The target was a toxin from Gammaproteobacteria, possibly a single domain of it. The site was a largely helical surface mixing charged and nonpolar side chains, with a strand alongside. The binder was an antibody Fv, numbered sequentially along each chain. Residues labelled heavy-chain or light-chain are the antibody's, and all others are the target's. Structures and outcomes alike were computed, not measured, so every binding effect is a prediction.

Target sequence: MSGGELSLILSPQAEDDFADILQYTLESWGENQVYIYRTVLDKALRTIQQNPEIGHRKKKISSEHRCFPAGKHIIIYRIVPNAILVSRILHERMDYDRNF

Starting design: VH: EVQLVESGGGLVKPGGSLRLSCAASGFTFDFSINHWVRQAPGKGLEWVSSIVELSSRKYYADSVKGRFTISRDNSGNSLFLQMNSLRVEDTAVYYCARDELYEDDDGEIVHNFNWGQGTLVTVSS VL: QSVLTQTPSASGTPGQRVTISCSGSRSNKRRLFFYWFQQFPGAAPQLLIYRNNKRPSGVPARFSGSKSDTSASLAISGLRSEDEAHYYCAAGTANFNTLVFGGGTKVTVL

Modelled complex:
Amino acid sequence: MSGGELSLILSPQAEDDFADILQYTLESWGENQVYIYRTVLDKALRTIQQNPEIGHRKKKISSEHRCFPAGKHIIIYRIVPNAILVSRILHERMDYDRNF
Amino acid sequence: EVQLVESGGGLVKPGGSLRLSCAASGFTFDFSINHWVRQAPGKGLEWVSSIVELSSRKYYADSVKGRFTISRDNSGNSLFLQMNSLRVEDTAVYYCARDELYEDDDGEIVHNFNWGQGTLVTVSS
Amino acid sequence: QSVLTQTPSASGTPGQRVTISCSGSRSNKRRLFFYWFQQFPGAAPQLLIYRNNKRPSGVPARFSGSKSDTSASLAISGLRSEDEAHYYCAAGTANFNTLVFGGGTKVTVL
């Protein structure tokens, strides 16, 4: 790894999770909250990018996955050579075993 | 006041490469989305690519994926588009645009969406 | 890929109301926010409407936007000769920050 930050890449399912979260936010709380919550999620992703090992390891998912909280959601990701792969963004009360 | 100035357009043969730049001047906010949008002669606007400032996430139109790369410098004042494997259908005026989002005194999210003047890219034999 | 379909042209005499439609498909369901841009010949586009119905400072109140499901409308009341231009709708997603543009509507003032 050079001295720079790793690329952070959302899986297709994580992109869908992000979109669905914001659609729900729009329907429940309105447009201004969509922008606010997008920022919450983006800042959490930035934090992971700056410090990839910050997330808690979750053995029930796999030995390689880490979890990091973002508002009412959990970002589930793993570190690979040259990248951080975001697998899912799930609600904090969701049963992670069923969703993997 | 934000001003955007594109450069790097020109004439290039199919299969060639070109790098576009967009310099921003004026004060910018922490939250912005930067876009490249193109307009073929006599045609409408077509979105090409975007980069989200906070997480540096990048997005591309299907027509350019794998050929074009969007990037920013560390200051956030310059936006780039590296165009490889150019085709005749890439001929267009290329605009940079910056959508700056901020919260006004009433708590409403406001967009300050600015466009540059455009730079012409011509791909022909 | 996502497509927004605009009426290709619209016309009116000074003082009339002109409405431009912008129709999305099911593939645009995640494009939550519409923009409208005005483009004069030889010039870059300029923002006219954001967030479906909001006007930036300096845009006259005779321009109004609305959204219904995956479709949007721009209305120009009190049409003036300086309103002769091309008008583009665009739809953005909050999570991907991508845009899709309509094909444009040429407004002619008779």

The first trial changed heavy-chain S to T at position 55 (CDR-H2) and light-chain R to Q at position 31 (CDR-L1). There was reason to expect stronger binding than with the starting design. The serine had only grazed the target, whereas threonine, with its extra methyl, lay against L45 and R46 and made a backbone hydrogen bond with Q49. The arginine had no lasting partner, whereas glutamine met Q23 and L26 and made a backbone hydrogen bond with Q23. Either mutation could have been responsible, and both were carried into the incumbent, the best design so far.

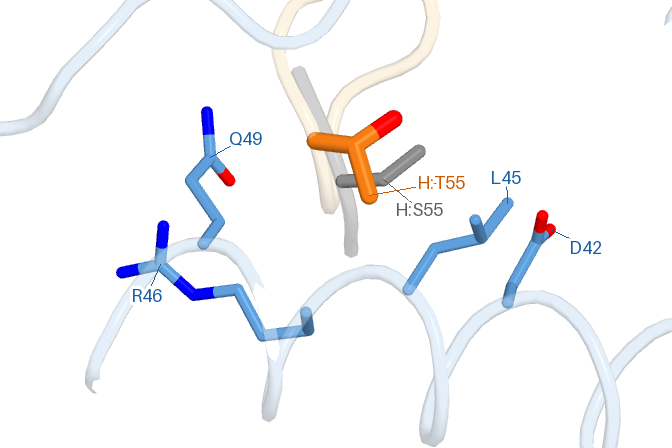
Heavy-chain S to T at position 55 near D42, L45, R46 and Q49, with the old side chain gray, the new one orange and target residues blue. Only one of the repeated predictions is pictured each time, with dashes for its possible hydrogen bonds; the text follows the consensus of the predictions, so the two can differ.

The next trial changed light-chain F to Y at position 33 (CDR-L1), and its predicted effect was to reduce binding relative to the incumbent. Both rings rested against L26 and E31, so the contacts did not explain the loss. Phenylalanine stayed.

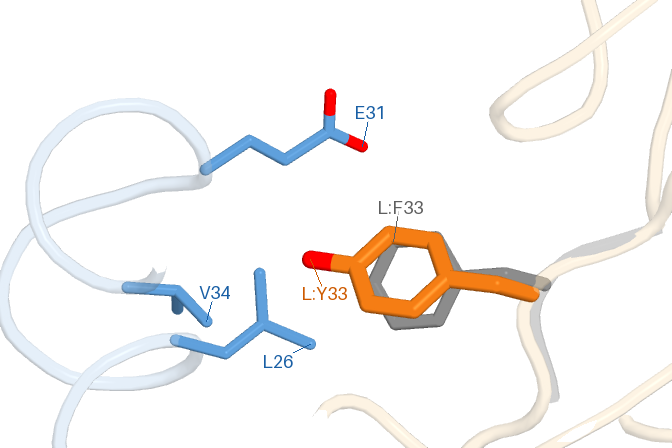
Light-chain F to Y at position 33, with L26, E31 and V34.

With light-chain R to D at position 30 (CDR-L1), computed affinity fell. Arginine had formed salt bridges with D16 and D20 and lain along A19 and Q23. Aspartate held no partner, probably because it was short and shared the charge of this acidic patch. New contacts elsewhere in the light chain did not compensate, and arginine was kept.

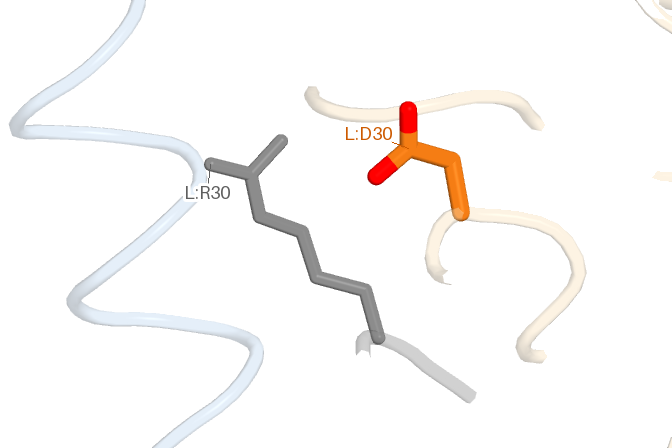
Light-chain R to D at position 30, with the old binder overlaid on the new pose and no target residue close enough to draw.

Changing heavy-chain T to E at position 55 was expected to make binding much weaker. Threonine's contacts with L45, R46 and Q49 gave way to a carboxylate beside D42, and heavy-chain L54 and R57 lost contacts too. Repulsion between the acids plausibly disturbed the loop. Threonine remained.

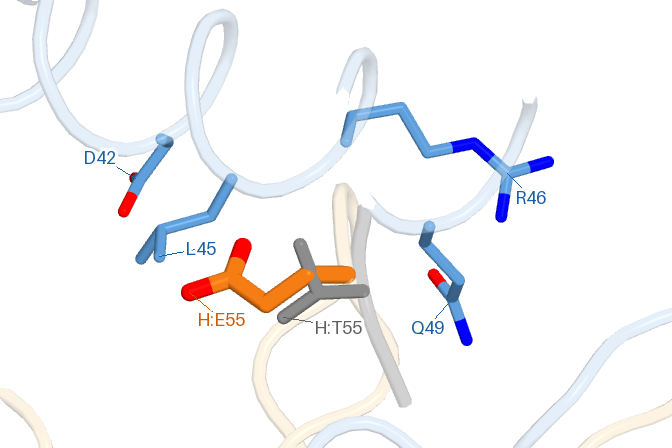
Heavy-chain T to E at position 55, with D42, L45, R46 and Q49.

Heavy-chain I to L at position 109 (CDR-H3), together with light-chain K to G at position 29 (CDR-L1), reduced modelled binding. Leucine kept isoleucine's contact with Y35 but not with N32, while glycine gave up lysine's faint touch on Q23 and may have loosened the loop. Their effects could not be separated, and neither was kept.

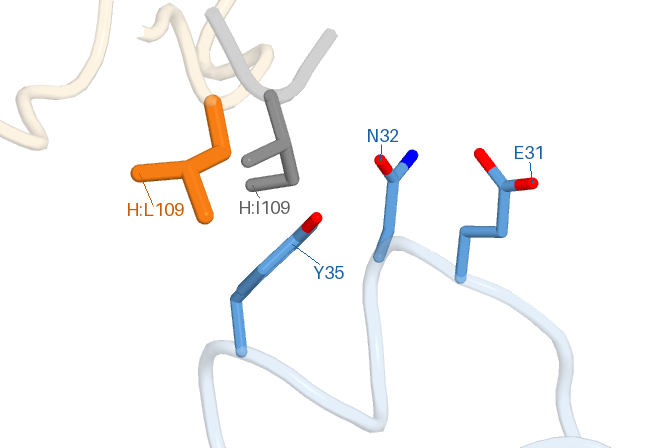
Heavy-chain I to L at position 109, with E31, N32 and Y35.

After heavy-chain R to Y at position 57 (CDR-H2) and light-chain R to L at position 51 (CDR-L2), predicted affinity dropped sharply. The heavy-chain arginine had touched L8 and paired with D42, and the light-chain one had paired with E31. Neither replacement could form a salt bridge, but the complex could not be modelled reliably, so the new contacts were unknown. Both mutations were discarded.

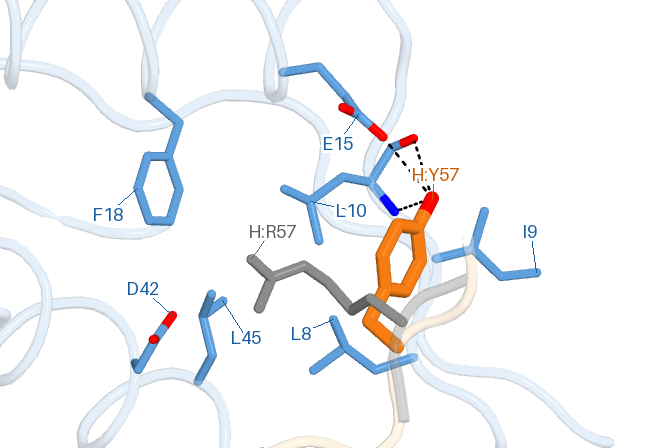
Heavy-chain R to Y at position 57, with L8, I9, L10, E15, F18, D42 and L45.

Heavy-chain R to N at position 57, tried alone, gave reason to expect far weaker binding. Asparagine touched L10 and hydrogen-bonded to its backbone and to E15, but the L8 contact and D42 salt bridge disappeared, as did heavy-chain T55's hold on L45 and Q49. A short polar group apparently offered neither charge pairing nor enough nonpolar surface. The incumbent stood.

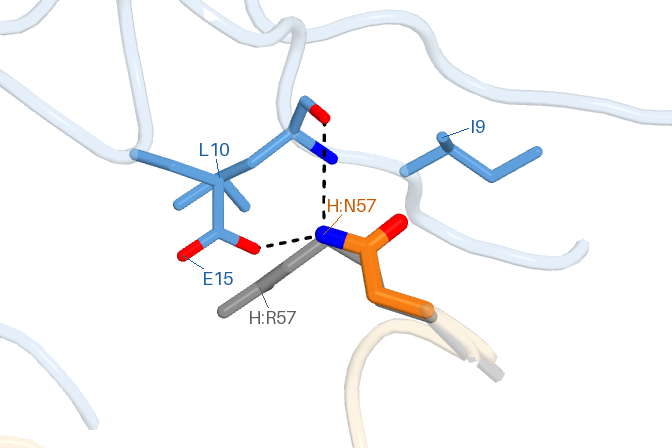
Heavy-chain R to N at position 57, with I9, L10 and E15 and the old binder overlaid on the new pose.

A CDR-H2 variant with heavy-chain L to Y at position 54 and Y to H at position 59 lowered predicted binding. At position 54, tyrosine met D42, K43 and R46 just as leucine had. At position 59, histidine kept the hydrogen bond to E15 but lost the larger ring's close fit against it. That may have contributed, though neither mutation was isolated. Both were dropped.

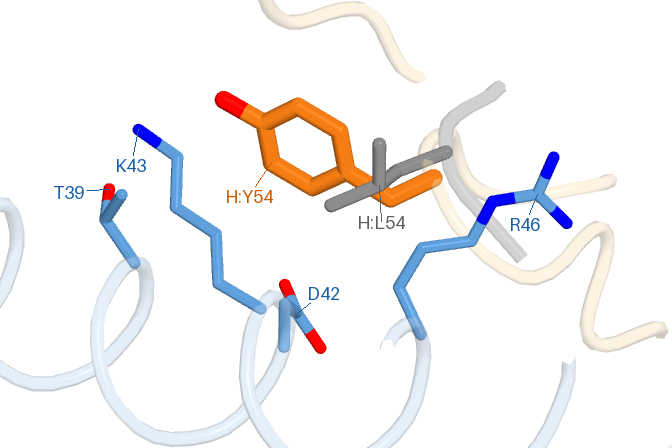
Heavy-chain L to Y at position 54, with T39, D42, K43 and R46.

With heavy-chain F to I at position 31 (CDR-H1) and R to I at position 57, computed affinity improved. Isoleucine at 31 added Y35 to phenylalanine's contact with R38. Isoleucine at 57 gave up the D42 salt bridge but covered L10 as well as L8, suggesting that hydrophobic contact with the strand could stand in for charge pairing. Heavy-chain T55 shifted from L45 and R46 toward D42. The gain belonged to the pair, and both joined the incumbent.

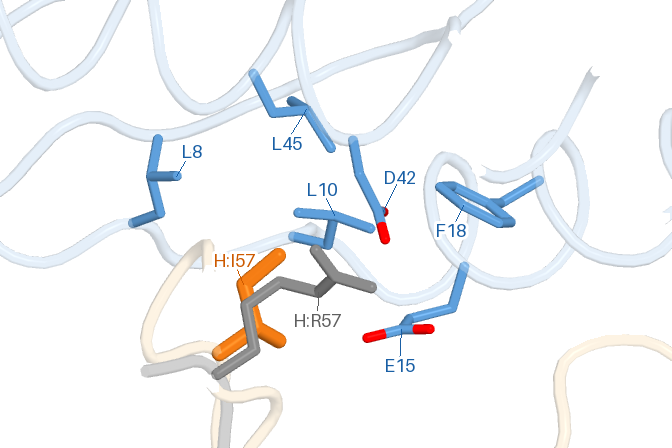
Heavy-chain R to I at position 57, with L8, L10, E15, F18, D42 and L45.

Heavy-chain L to D at position 54 with light-chain N to T at position 95 (CDR-L3) was expected to weaken binding. Aspartate largely lost leucine's hold on D42, K43 and R46. Threonine kept asparagine's backbone hydrogen bond with R38 and added contacts with F18, A19 and L22. The acid near D42 was the likelier liability, but that was not tested separately. Neither was retained.

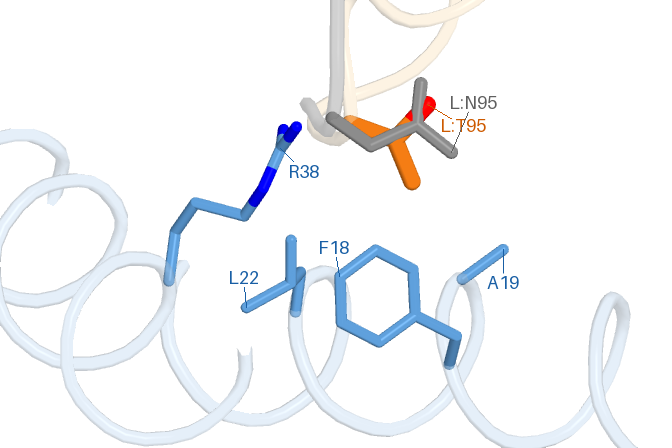
Light-chain N to T at position 95, with F18, A19, L22 and R38.

Combining heavy-chain G to N at position 107 (CDR-H3) with light-chain R to D at position 30 greatly reduced modelled binding. Asparagine preserved glycine's backbone hydrogen bond with N32. Aspartate again forfeited the salt bridges to D16 and D20, and light-chain Q31 lost its hydrogen bond with Q23. The charge reversal had already been unfavorable alone, while asparagine's share remained unclear. The pair was rejected.

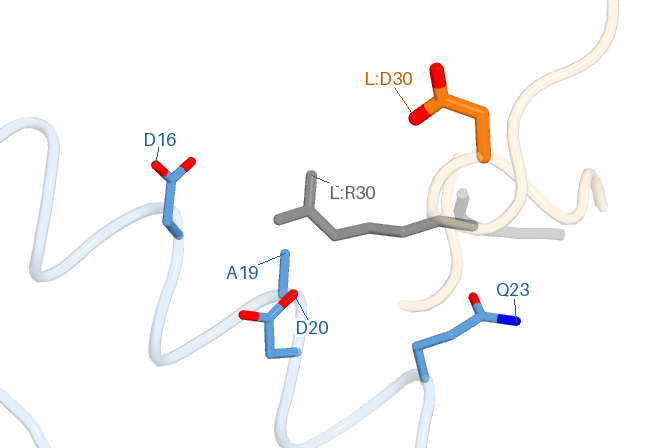
Light-chain R to D at position 30, with D16, A19, D20 and Q23.

After heavy-chain E to L at position 103 (CDR-H3), predicted affinity was essentially unchanged. Glutamate had only brushed Y35, whereas leucine lay against N32, Y35 and I36. The added contact brought no evident benefit, and glutamate stayed.

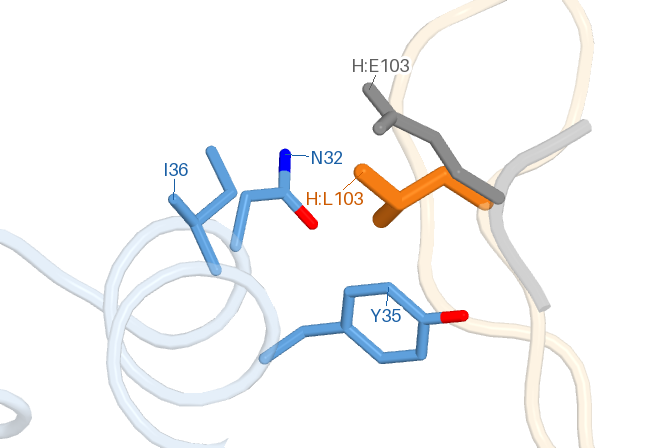
Heavy-chain E to L at position 103, with N32, Y35 and I36.

Heavy-chain L to F at position 54 with I to M at position 57 gave reason to expect weaker binding. Phenylalanine had the same partners as leucine, and methionine reached L45 in addition to L8 and L10. The contacts did not account for the decline, and neither mutation was kept.

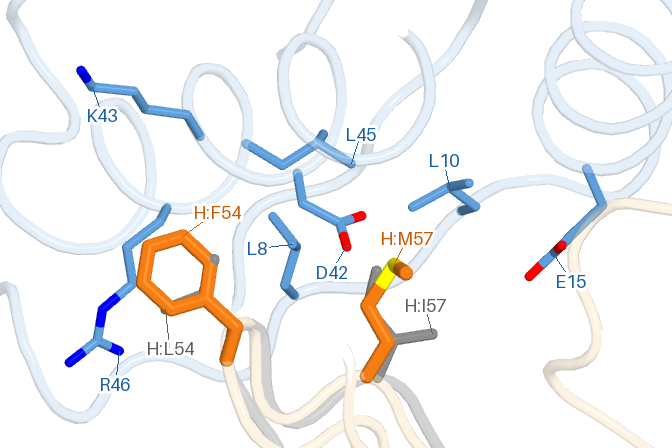
Heavy-chain L to F at position 54 and I to M at position 57, with L8, L10, E15, D42, K43, L45 and R46.

The predicted effect of light-chain N to S at position 95 was to improve binding. Serine retained the backbone hydrogen bond with R38 and added contact with F18, perhaps because a smaller side chain let the loop settle closer. Elsewhere, heavy-chain E103 gained a hydrogen bond to N32 and heavy-chain Y59 lost its bond to E15. Serine was carried forward.

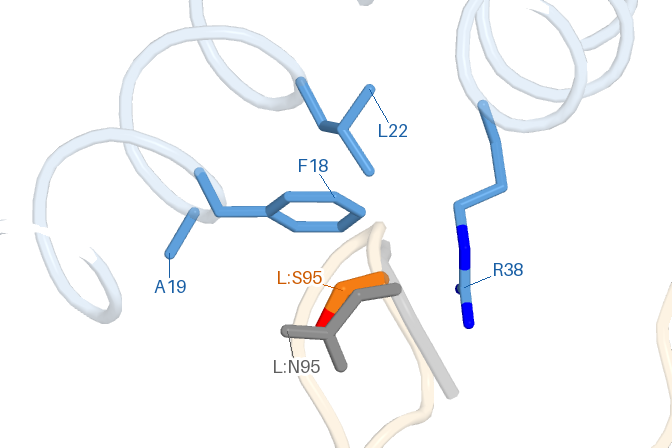
Light-chain N to S at position 95, with F18, A19, L22 and R38.

With heavy-chain I to Y at position 57, computed affinity fell steeply. Tyrosine kept L8 and L10, added F18 and L45, and hydrogen-bonded to D42, so lost contacts were not the explanation. The rigid ring may have been too bulky between strand and helices. Isoleucine remained.

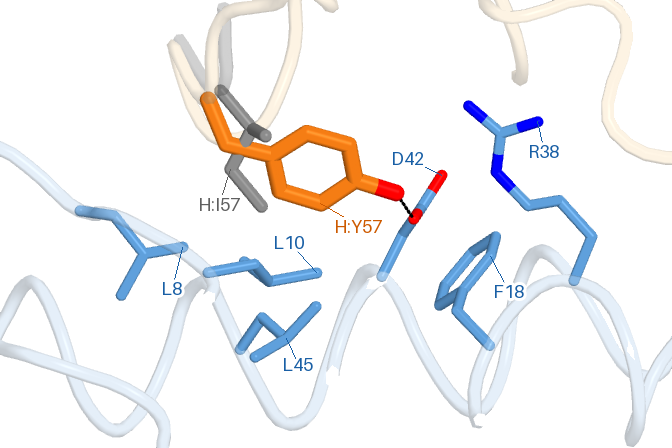
Heavy-chain I to Y at position 57, with L8, L10, F18, R38, D42 and L45.

The best design overall carried heavy-chain I31, T55 and I57 with light-chain Q31 and S95. It was predicted to bind far better than the starting design, with a confidently modelled interface.

Final design: VH: EVQLVESGGGLVKPGGSLRLSCAASGFTFDISINHWVRQAPGKGLEWVSSIVELTSIKYYADSVKGRFTISRDNSGNSLFLQMNSLRVEDTAVYYCARDELYEDDDGEIVHNFNWGQGTLVTVSS VL: QSVLTQTPSASGTPGQRVTISCSGSRSNKRQLFFYWFQQFPGAAPQLLIYRNNKRPSGVPARFSGSKSDTSASLAISGLRSEDEAHYYCAAGTASFNTLVFGGGTKVTVL

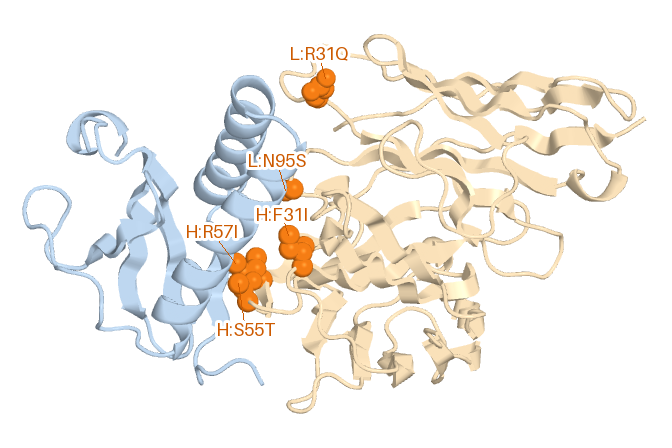
The final complex, with the target pale blue, the binder pale orange and side chains that differ from the start as orange spheres.

For this target, the predictions favored a positive charge facing D16 and D20, supplied by light-chain R30 and supported by light-chain K29. They also favored phenylalanine over tyrosine at light-chain 33 against L26 and E31, and a small serine at light-chain 95 beside F18 and R38. Light-chain R51 paired with E31, and heavy-chain G107 and I109 held the region around N32 and Y35, though none was varied alone.

On evidence partly from paired mutations, the predictions favored compact, uncharged side chains elsewhere: heavy-chain I57 on L8 and L10, heavy-chain L54 and T55 around D42, R46 and Q49, heavy-chain I31 against Y35 and R38, and light-chain Q31 at Q23. They argued against acids facing D16, D20 or D42, against tyrosine or asparagine at heavy-chain 57, and against treating extra contacts as sufficient evidence of a better design.